Engineer: The target is a DUF2750 domain-containing protein from Gammaproteobacteria: MLQDSATSQANYERFISRVLESGEVWGIQHEDGTWATSESNEYEDTVVYLFWSDKAYAQRQCKEEWNNSEPSKILLDSFIDNWLKGMHEDGHLVGPNWDAQLFGKEIEPIEIAEQLTNIHS

The starting binder is a nanobody: EVQLVESGGGLVQPGGSLRLSCAASGFTFDDYVMSWVRQAPGKGLEWIGRILNNGKTLYNPSLKSLVTISRDNSKNTLYLQMNSLRAEDTATYYCARDHLLRPGLFDIWGQGTTVTVSS

Here is the predicted structure of the unmutated complex.
């Protein structure tokens, strides 16, 4: 299945809108406590941390090599204040609502923080 | 101020049980993987296990049958239940906060609580 830029943009927009509505973000946590990541397609030596707006979206990824991993909830305030901040400081990117083949947009943490906090007000 | 404070240590007879507590403050406890580590007199640090945000646990295989880690996120408290204690379990027991993005690395430690297993 081919992923196009319109689908990736729609998934990102859905991530923002649903996270603002629910106050929750979902990561995938492995059995050893580490978090689901991917290597960046855009930048060398750059880690993309993966998050979903809905538990079910994260749960669908828990198959094959991630079969024993589980969705883990992060409250929106903590996501902004701790997660996005930490990822920005460490030079990581965010992969919001990537699809079942793990395709999607790579977003700077500060851009997501602006969208979630309405910093442009 | 970020703090971890262990309690519940003391003297216990061989074969006995003990539950240690770790009170966390100054950070969002629910977000963090938490670990227990111990140090026997004259020995290095020995990792006991960790508990994930969702309550799932991972243990040092050599200690798995002897310990149970739990957490109460509503009370910001981490627990270590130890059973069938032996003299070699005499140690200082520390709680530690795993790094948010990289669990397995520890960025905050408690002062420790001492458990002595002796007749």
């Amino acid at each position: 299945m081919l992923q196009d830029s319109a689908t990736s943009q729609a998934n990102y927009e859905r991530f923002i809108s649903r996270v603002l509505e629910s106050g929750e973000v979902w990561g995938i946590q492995h059995e050893d406590g580490t978090w689901a990541t991917s290597e960046s397609n855009e930048y060398e030596d750059t880690v993309v941390y993966l998050f979903w707006s809905d538990k079910a979206y994260a749960q669908r990824q828990c198959k094959e090599e991630w079969n024993n991993s589980e969705p883990s909830k992060i409250l929106l305030d903590s996501f902004i204040d701790n997660w996005l901040k930490g990822m920005h400081e460490d030079g990581h990117l965010v992969g919001p609502n990537w699809d079942a083949q793990l395709f999607g947009k790579e977003i700077e943490p500060i851009e997501i923080a602006e969208q979630l906090t309405n910093i442009h007000s | 101020e970020v703090q971890l404070v262990e309690s519940g240590g003391g003297l216990v007879q061989p074969g006995g049980s003990l539950r240690l507590s770790c009170a966390a403050s100054g950070f969002t406890f629910d977000d963090y993987v938490m670990s227990w580590v111990r140090q026997a007199p004259g020995k290095g640090l020995e990792w006991i296990g960790r508990i994930l945000n969702n309550g799932k646990t991972l243990y040092n295989p050599s200690l798995k049958s002897l310990v149970t880690i739990s957490r109460d996120n509503s009370k910001n408290t981490l627990y270590l239940q130890m059973n069938s204690l032996r003299a070699e379990d005499t140690a200082t027991y520390y709680c530690a906060r795993d790094h948010l993005l990289r669990p397995g690395l520890f960025d905050i430690w408690g002062q420790g609580t001492t458990v002595t297993v002796s007749s």

How does it sit?

Analyst: Every structure and effect on binding discussed here is computed, not measured. Numbering is sequential along each chain, not by an antibody scheme, and residues are the binder's unless marked as the target's.

CDR3 supplies a hydrophobic patch, with Leu100 and Leu101 meeting the helical surface around target Trp83. CDR2 faces a more polar region containing target Gln29, Asp32 and Glu70. In CDR1, Asp31 hydrogen-bonds to target Ser78.

Engineer: Leu100 rests against target Asn82 and Trp83, and its backbone hydrogen-bonds to target Trp35. What does Leu100 to Met do?

Analyst: It scores far below the starting design. Methionine keeps those contacts, but neighbouring Leu101 loses target Gly86. A longer, more flexible chain may unsettle the loop, though the contacts hardly explain so large a drop.

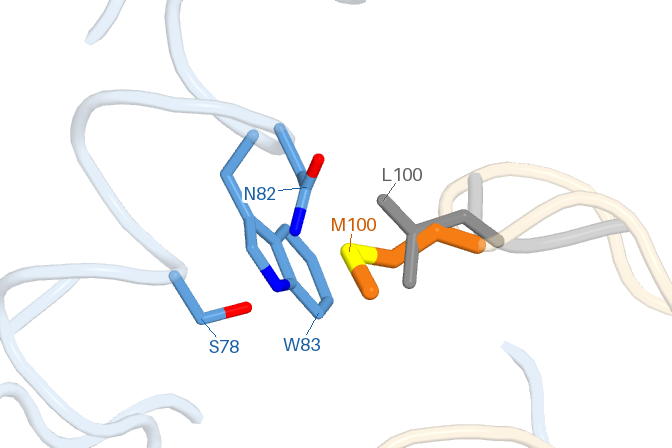
Leu100 to Met near target Ser78, Asn82 and Trp83, with the old side chain gray, the new one orange and target residues blue. Each close-up shows one of several predicted models, with close polar atoms joined by dashes; the text follows the consensus of the predictions, so the two can differ.

Engineer: Val33 grazes target Gln29 and Gly33, Arg50 hydrogen-bonds to the backbone of target Asp32, and Asn53 to target Gln29. What about Val33 to Ile, Arg50 to Lys and Asn53 to Gln?

Analyst: Predicted binding is improved, and this candidate becomes the baseline, the design that further changes build on. Lys50 and Gln53 preserve the hydrogen bonds, while Ile33 settles against target Gly33. Its extra carbon plausibly fills space beside the glycine, but this comparison cannot separate the three changes.

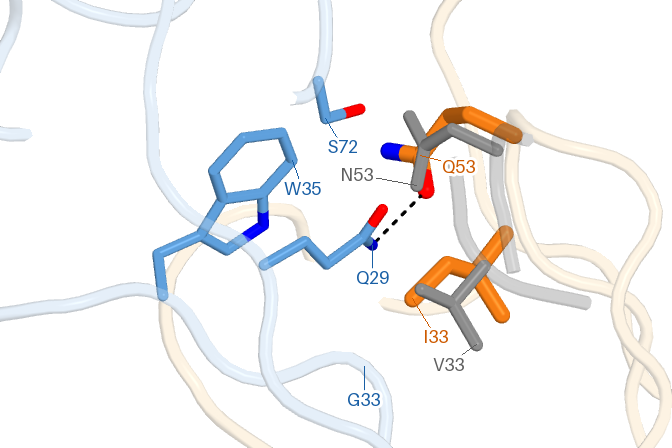
Asn53 to Gln and Val33 to Ile near target Gln29, Gly33 and Trp35.

Engineer: Lys50 and Leu58 both contact target Asp32, and Gln53 bonds to target Gln29. How do Lys50 to Arg, Gln53 to Thr and Leu58 to Tyr fare?

Analyst: Together they are predicted to be strongly deleterious, leaving no reliable placement on the target. Threonine may be too short or tyrosine too bulky.

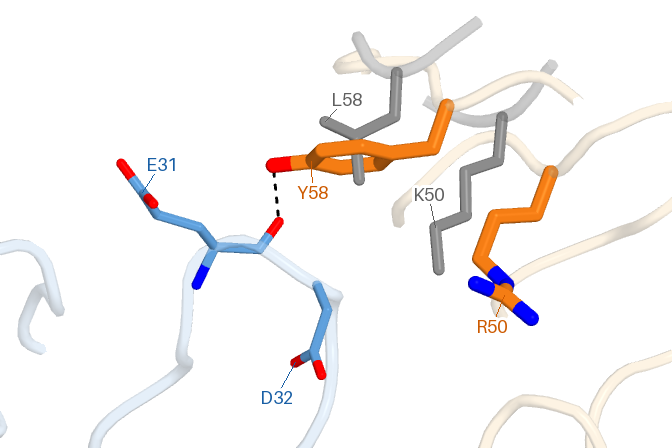
Leu58 to Tyr and Lys50 to Arg near target Glu31 and Asp32.

Engineer: In the baseline, Lys56 forms a salt bridge with target Glu31, Leu100 meets target Asn82 and Trp83, and Pro103 lies against target Thr34. What about Lys56 to Asn, Leu100 to Phe and Pro103 to Glu?

Analyst: That candidate badly underperforms in silico, and its position is uncertain. Removing a positive charge and adding a negative one probably suits this acidic target loop poorly, though phenylalanine could also contribute.

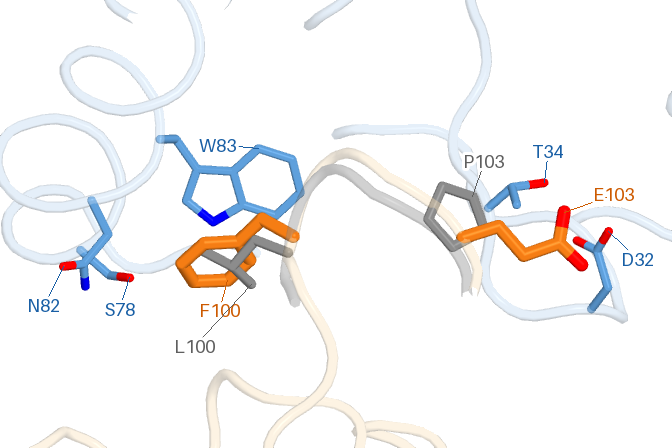
Leu100 to Phe and Pro103 to Glu near target Thr34, Asn82 and Trp83.

Engineer: What about Gln53 to Asn alone, restoring the original hydrogen-bond partner of target Gln29?

Analyst: It scores below the baseline, so glutamine itself contributes. Asparagine still makes the bond, but glutamine's extra methylene may allow a more comfortable geometry.

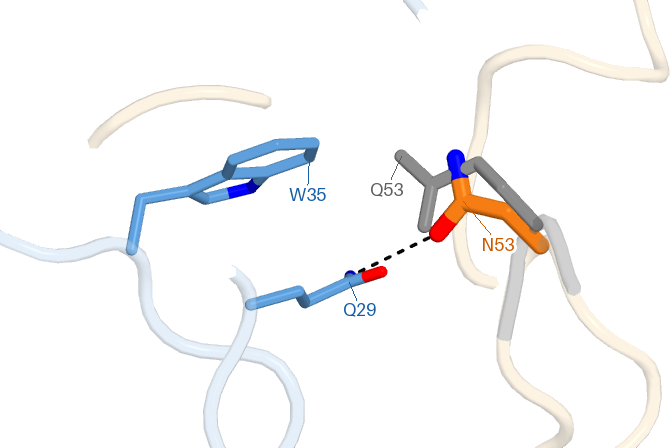
Gln53 to Asn near target Gln29 and Trp35.

Engineer: Leu101 nestles among target Tyr49, Trp83, Gly86 and Met87. What follows from Leu101 to Asn?

Analyst: Predicted binding is greatly reduced, with no trustworthy arrangement of the complex. Asparagine is similar in size, but burying its amide in this largely hydrophobic pocket is probably costly.

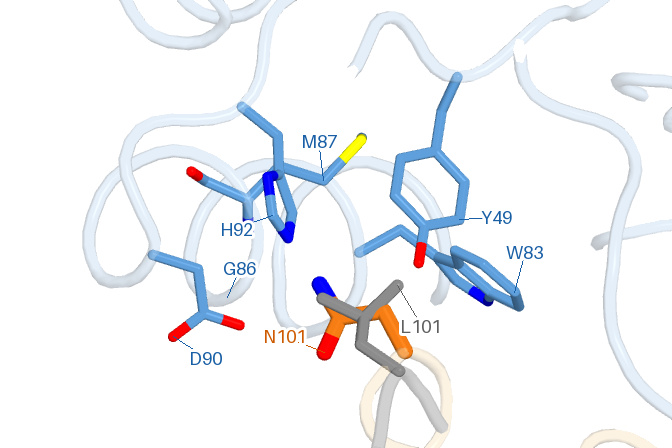
Leu101 to Asn near target Tyr49, Trp83, Gly86 and Met87.

Engineer: Leu52 touches target Gly33, while both CDR3 leucines touch target Trp83. How about Leu52 to Ser, Leu100 to Trp and Leu101 to Phe?

Analyst: The combination is predicted to be very damaging, and the binder cannot be placed reliably. The rings may overcrowd the helical surface, while serine may give up packing.

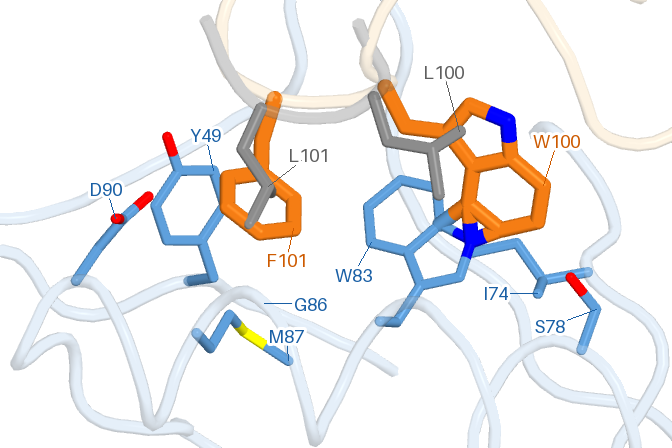
Leu101 to Phe and Leu100 to Trp near target Tyr49, Trp83 and Met87.

Engineer: Consider Leu52 to Gln, Gln53 to Val and Arg102 to His. The old residues respectively touch target Gly33, hydrogen-bond to target Gln29 and form a salt bridge with target Asp90.

Analyst: This scores far below the baseline, without a dependable binding geometry. Valine's side chain cannot hydrogen-bond and histidine is mostly uncharged, so several contacts may suffer together.

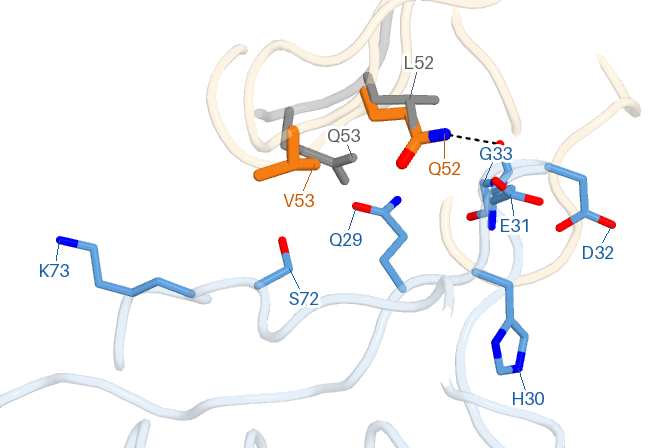
Leu52 to Gln and Gln53 to Val near target Gln29 and Gly33.

Engineer: And Gln53 to Ser alone, at the hydrogen bond to target Gln29?

Analyst: Predicted binding is sharply reduced, and no clear docking emerges. Serine is polar but probably too short, consistent with the modelled order of glutamine, then asparagine, then serine.

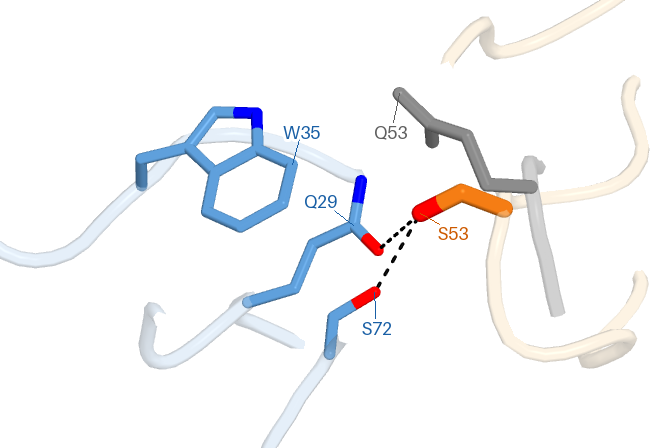
Gln53 to Ser near target Gln29, Trp35 and Ser72.

Engineer: Ile33 sits against target Gly33. What does Ile33 to Phe give?

Analyst: It is predicted to be highly deleterious, leaving the interface unresolved. A rigid ring likely needs more room than the target loop allows.

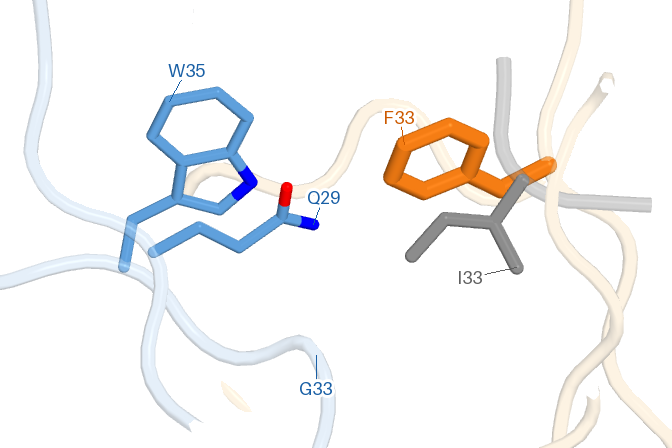
Ile33 to Phe near target Gln29, Gly33 and Trp35.

Engineer: Asp31 and Gln53 hydrogen-bond to target Ser78 and Gln29, and Leu58 leans on target Asp32. What about Asp31 to Tyr, Gln53 to Ile and Leu58 to Tyr?

Analyst: The candidate underperforms by a wide margin in silico, with no settled orientation. Lost hydrogen bonds and added bulk are both possible causes.

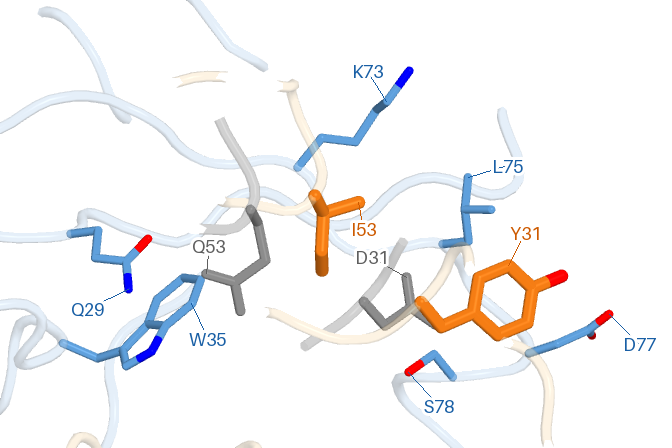
Asp31 to Tyr and Gln53 to Ile near target Gln29 and Ser78.

Engineer: Tyr32 only brushes target Asn82. How does Tyr32 to Leu fare?

Analyst: It scores far below the baseline and yields no credible complex. That faint contact does not explain the loss; perhaps the ring supports the binder's own loops.

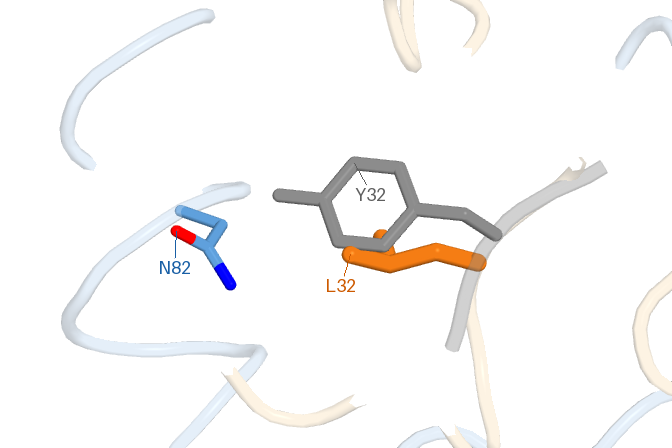
Tyr32 to Leu near target Asn82.

Engineer: Take Leu52 to Ala, Leu100 to Val and Arg102 to Asp, involving the packing at target Gly33, Asn82 and Trp83 and the salt bridge to target Asp90.

Analyst: These are predicted to be severely damaging together, and the placement is doubtful. Two hydrophobic side chains shrink, and the new aspartate may repel target Asp90.

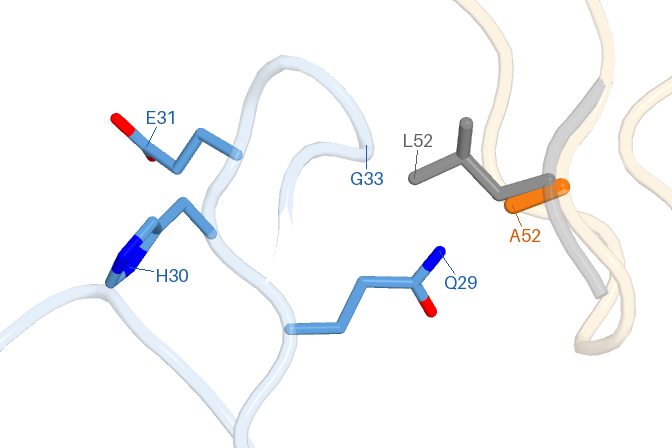
Leu52 to Ala, overlaid on the baseline's pose, near target Gln29 and Gly33.

Engineer: What about Arg102 to Phe alone, at that salt bridge with target Asp90?

Analyst: Predicted binding is reduced. Phenylalanine only skims target Tyr49, Asp90 and His92, apparently too little to replace a polar interaction.

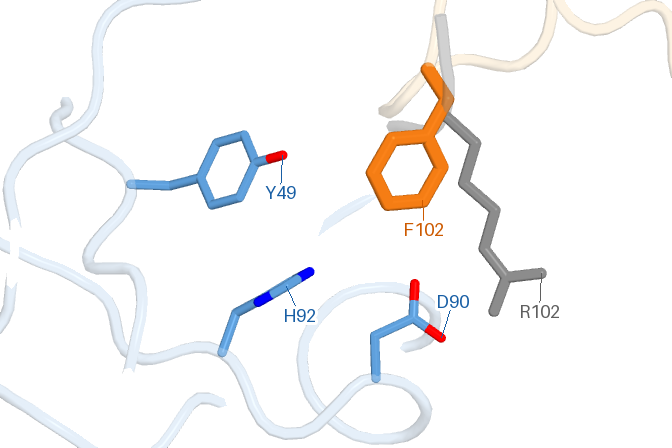
Arg102 to Phe near target Tyr49, Asp90 and His92.

Engineer: Ile33, Lys50 and Gln53 contact target Gly33, Asp32 and Gln29, respectively. What happens with Ile33 to Ala, Lys50 to Arg and Gln53 to Asn?

Analyst: The candidate scores far below the baseline and lacks a well-defined interface. It differs from the starting design only by alanine replacing Val33, which suggests that alanine is too small there.

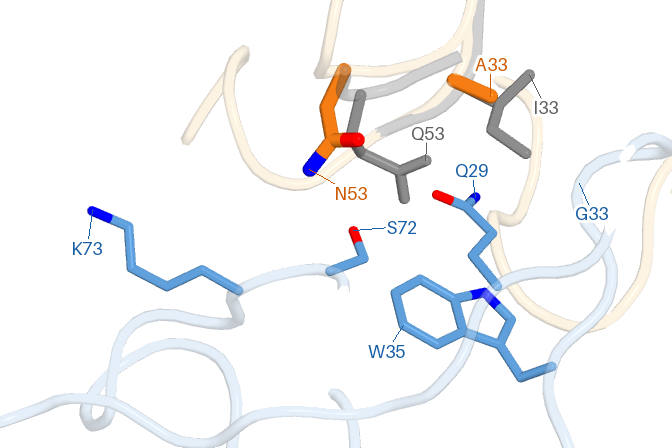
Gln53 to Asn and Ile33 to Ala, overlaid on the baseline's pose, near target Gln29 and Gly33.

Engineer: Leu100 spans target Asn82 and Trp83. What does Leu100 to Val do by itself?

Analyst: It underperforms the baseline in silico. Valine retains target Trp83 but loses target Asn82, probably through shorter reach. Alongside the methionine result, this suggests that shape matters as well as hydrophobicity.

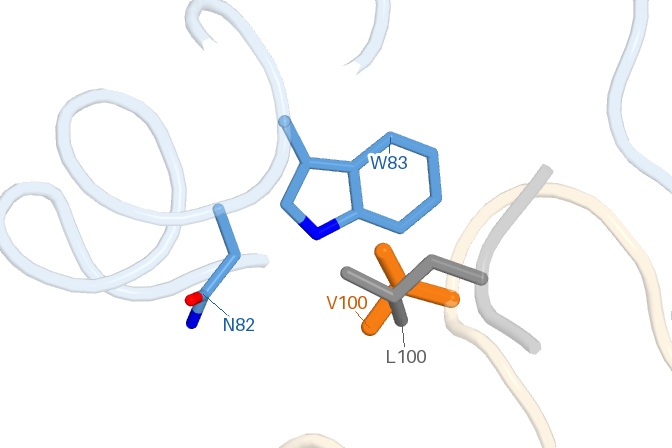
Leu100 to Val near target Asn82 and Trp83.

Engineer: And Leu101 to Pro, in the pocket of target Tyr49, Trp83, Gly86 and Met87?

Analyst: Predicted binding is much reduced, with no convincing fit. Proline likely fills less of the pocket and restricts the loop's backbone.

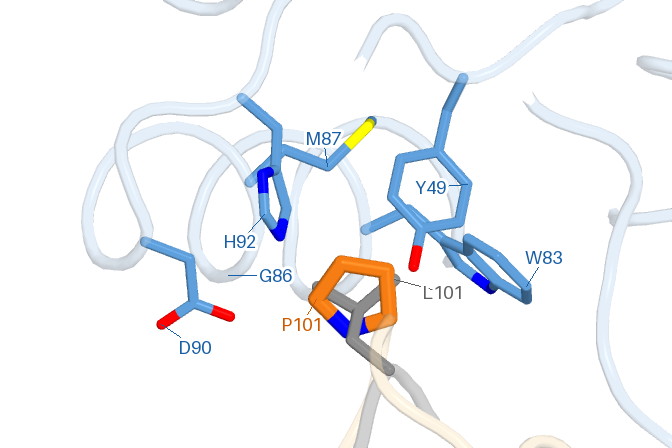
Leu101 to Pro near target Tyr49, Trp83, Gly86 and Met87.

Engineer: Arg102 pairs with target Asp90. What about Arg102 to Tyr?

Analyst: It is predicted to be beneficial and joins the baseline. Tyr102 hydrogen-bonds to target Asp90 and His92. Leu101 also regains a backbone hydrogen bond to target Tyr49, and Pro103 regains contact with target Gly33 and Trp35. Since phenylalanine underperforms here, the hydroxyl is the likely key.

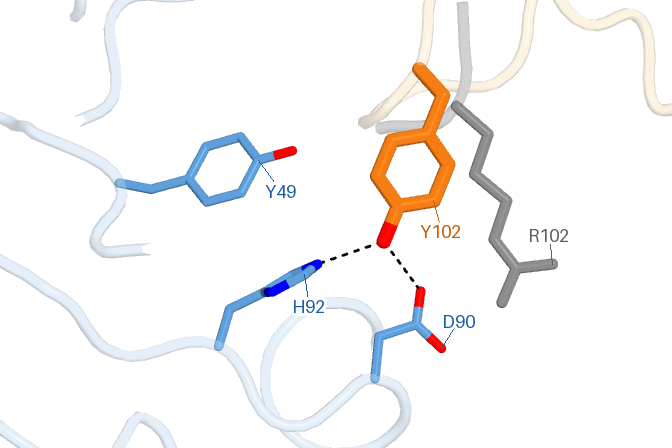
Arg102 to Tyr near target Tyr49, Asp90 and His92.

Engineer: Which design comes out best overall?

Analyst: The one carrying Val33 to Ile, Arg50 to Lys, Asn53 to Gln and Arg102 to Tyr. It scores far above the start, with a confidently predicted interface.

Its sequence is: EVQLVESGGGLVQPGGSLRLSCAASGFTFDDYIMSWVRQAPGKGLEWIGKILQNGKTLYNPSLKSLVTISRDNSKNTLYLQMNSLRAEDTATYYCARDHLLYPGLFDIWGQGTTVTVSS

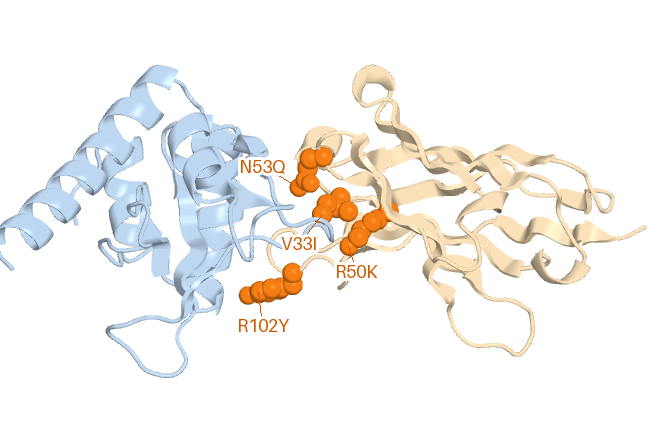
The final complex, with the target pale blue, the binder pale orange and side chains that differ from the start as orange spheres.

Engineer: What does this target want from a binder?

Analyst: The predictions favor closely fitted aliphatic side chains: Leu100 against target Asn82 and Trp83, Leu101 in the adjoining pocket, and a medium-sized residue such as Ile33 against target Gly33. Around these, they favor polar groups with reach: Gln53 for target Gln29, and Tyr102 for target Asp90 and His92.

They also favor keeping Tyr32 despite its faint contact. Asp31, Lys50, Leu52, Lys56, Leu58 and Pro103 complete the modelled interface, but change only in combinations, so their individual requirements remain uncertain.

The predictions argue against methionine or valine at binder position 100, asparagine or proline at 101, very small or aromatic residues at 33, shorter side chains at 53, and a ring with no hydrogen-bonding group at 102.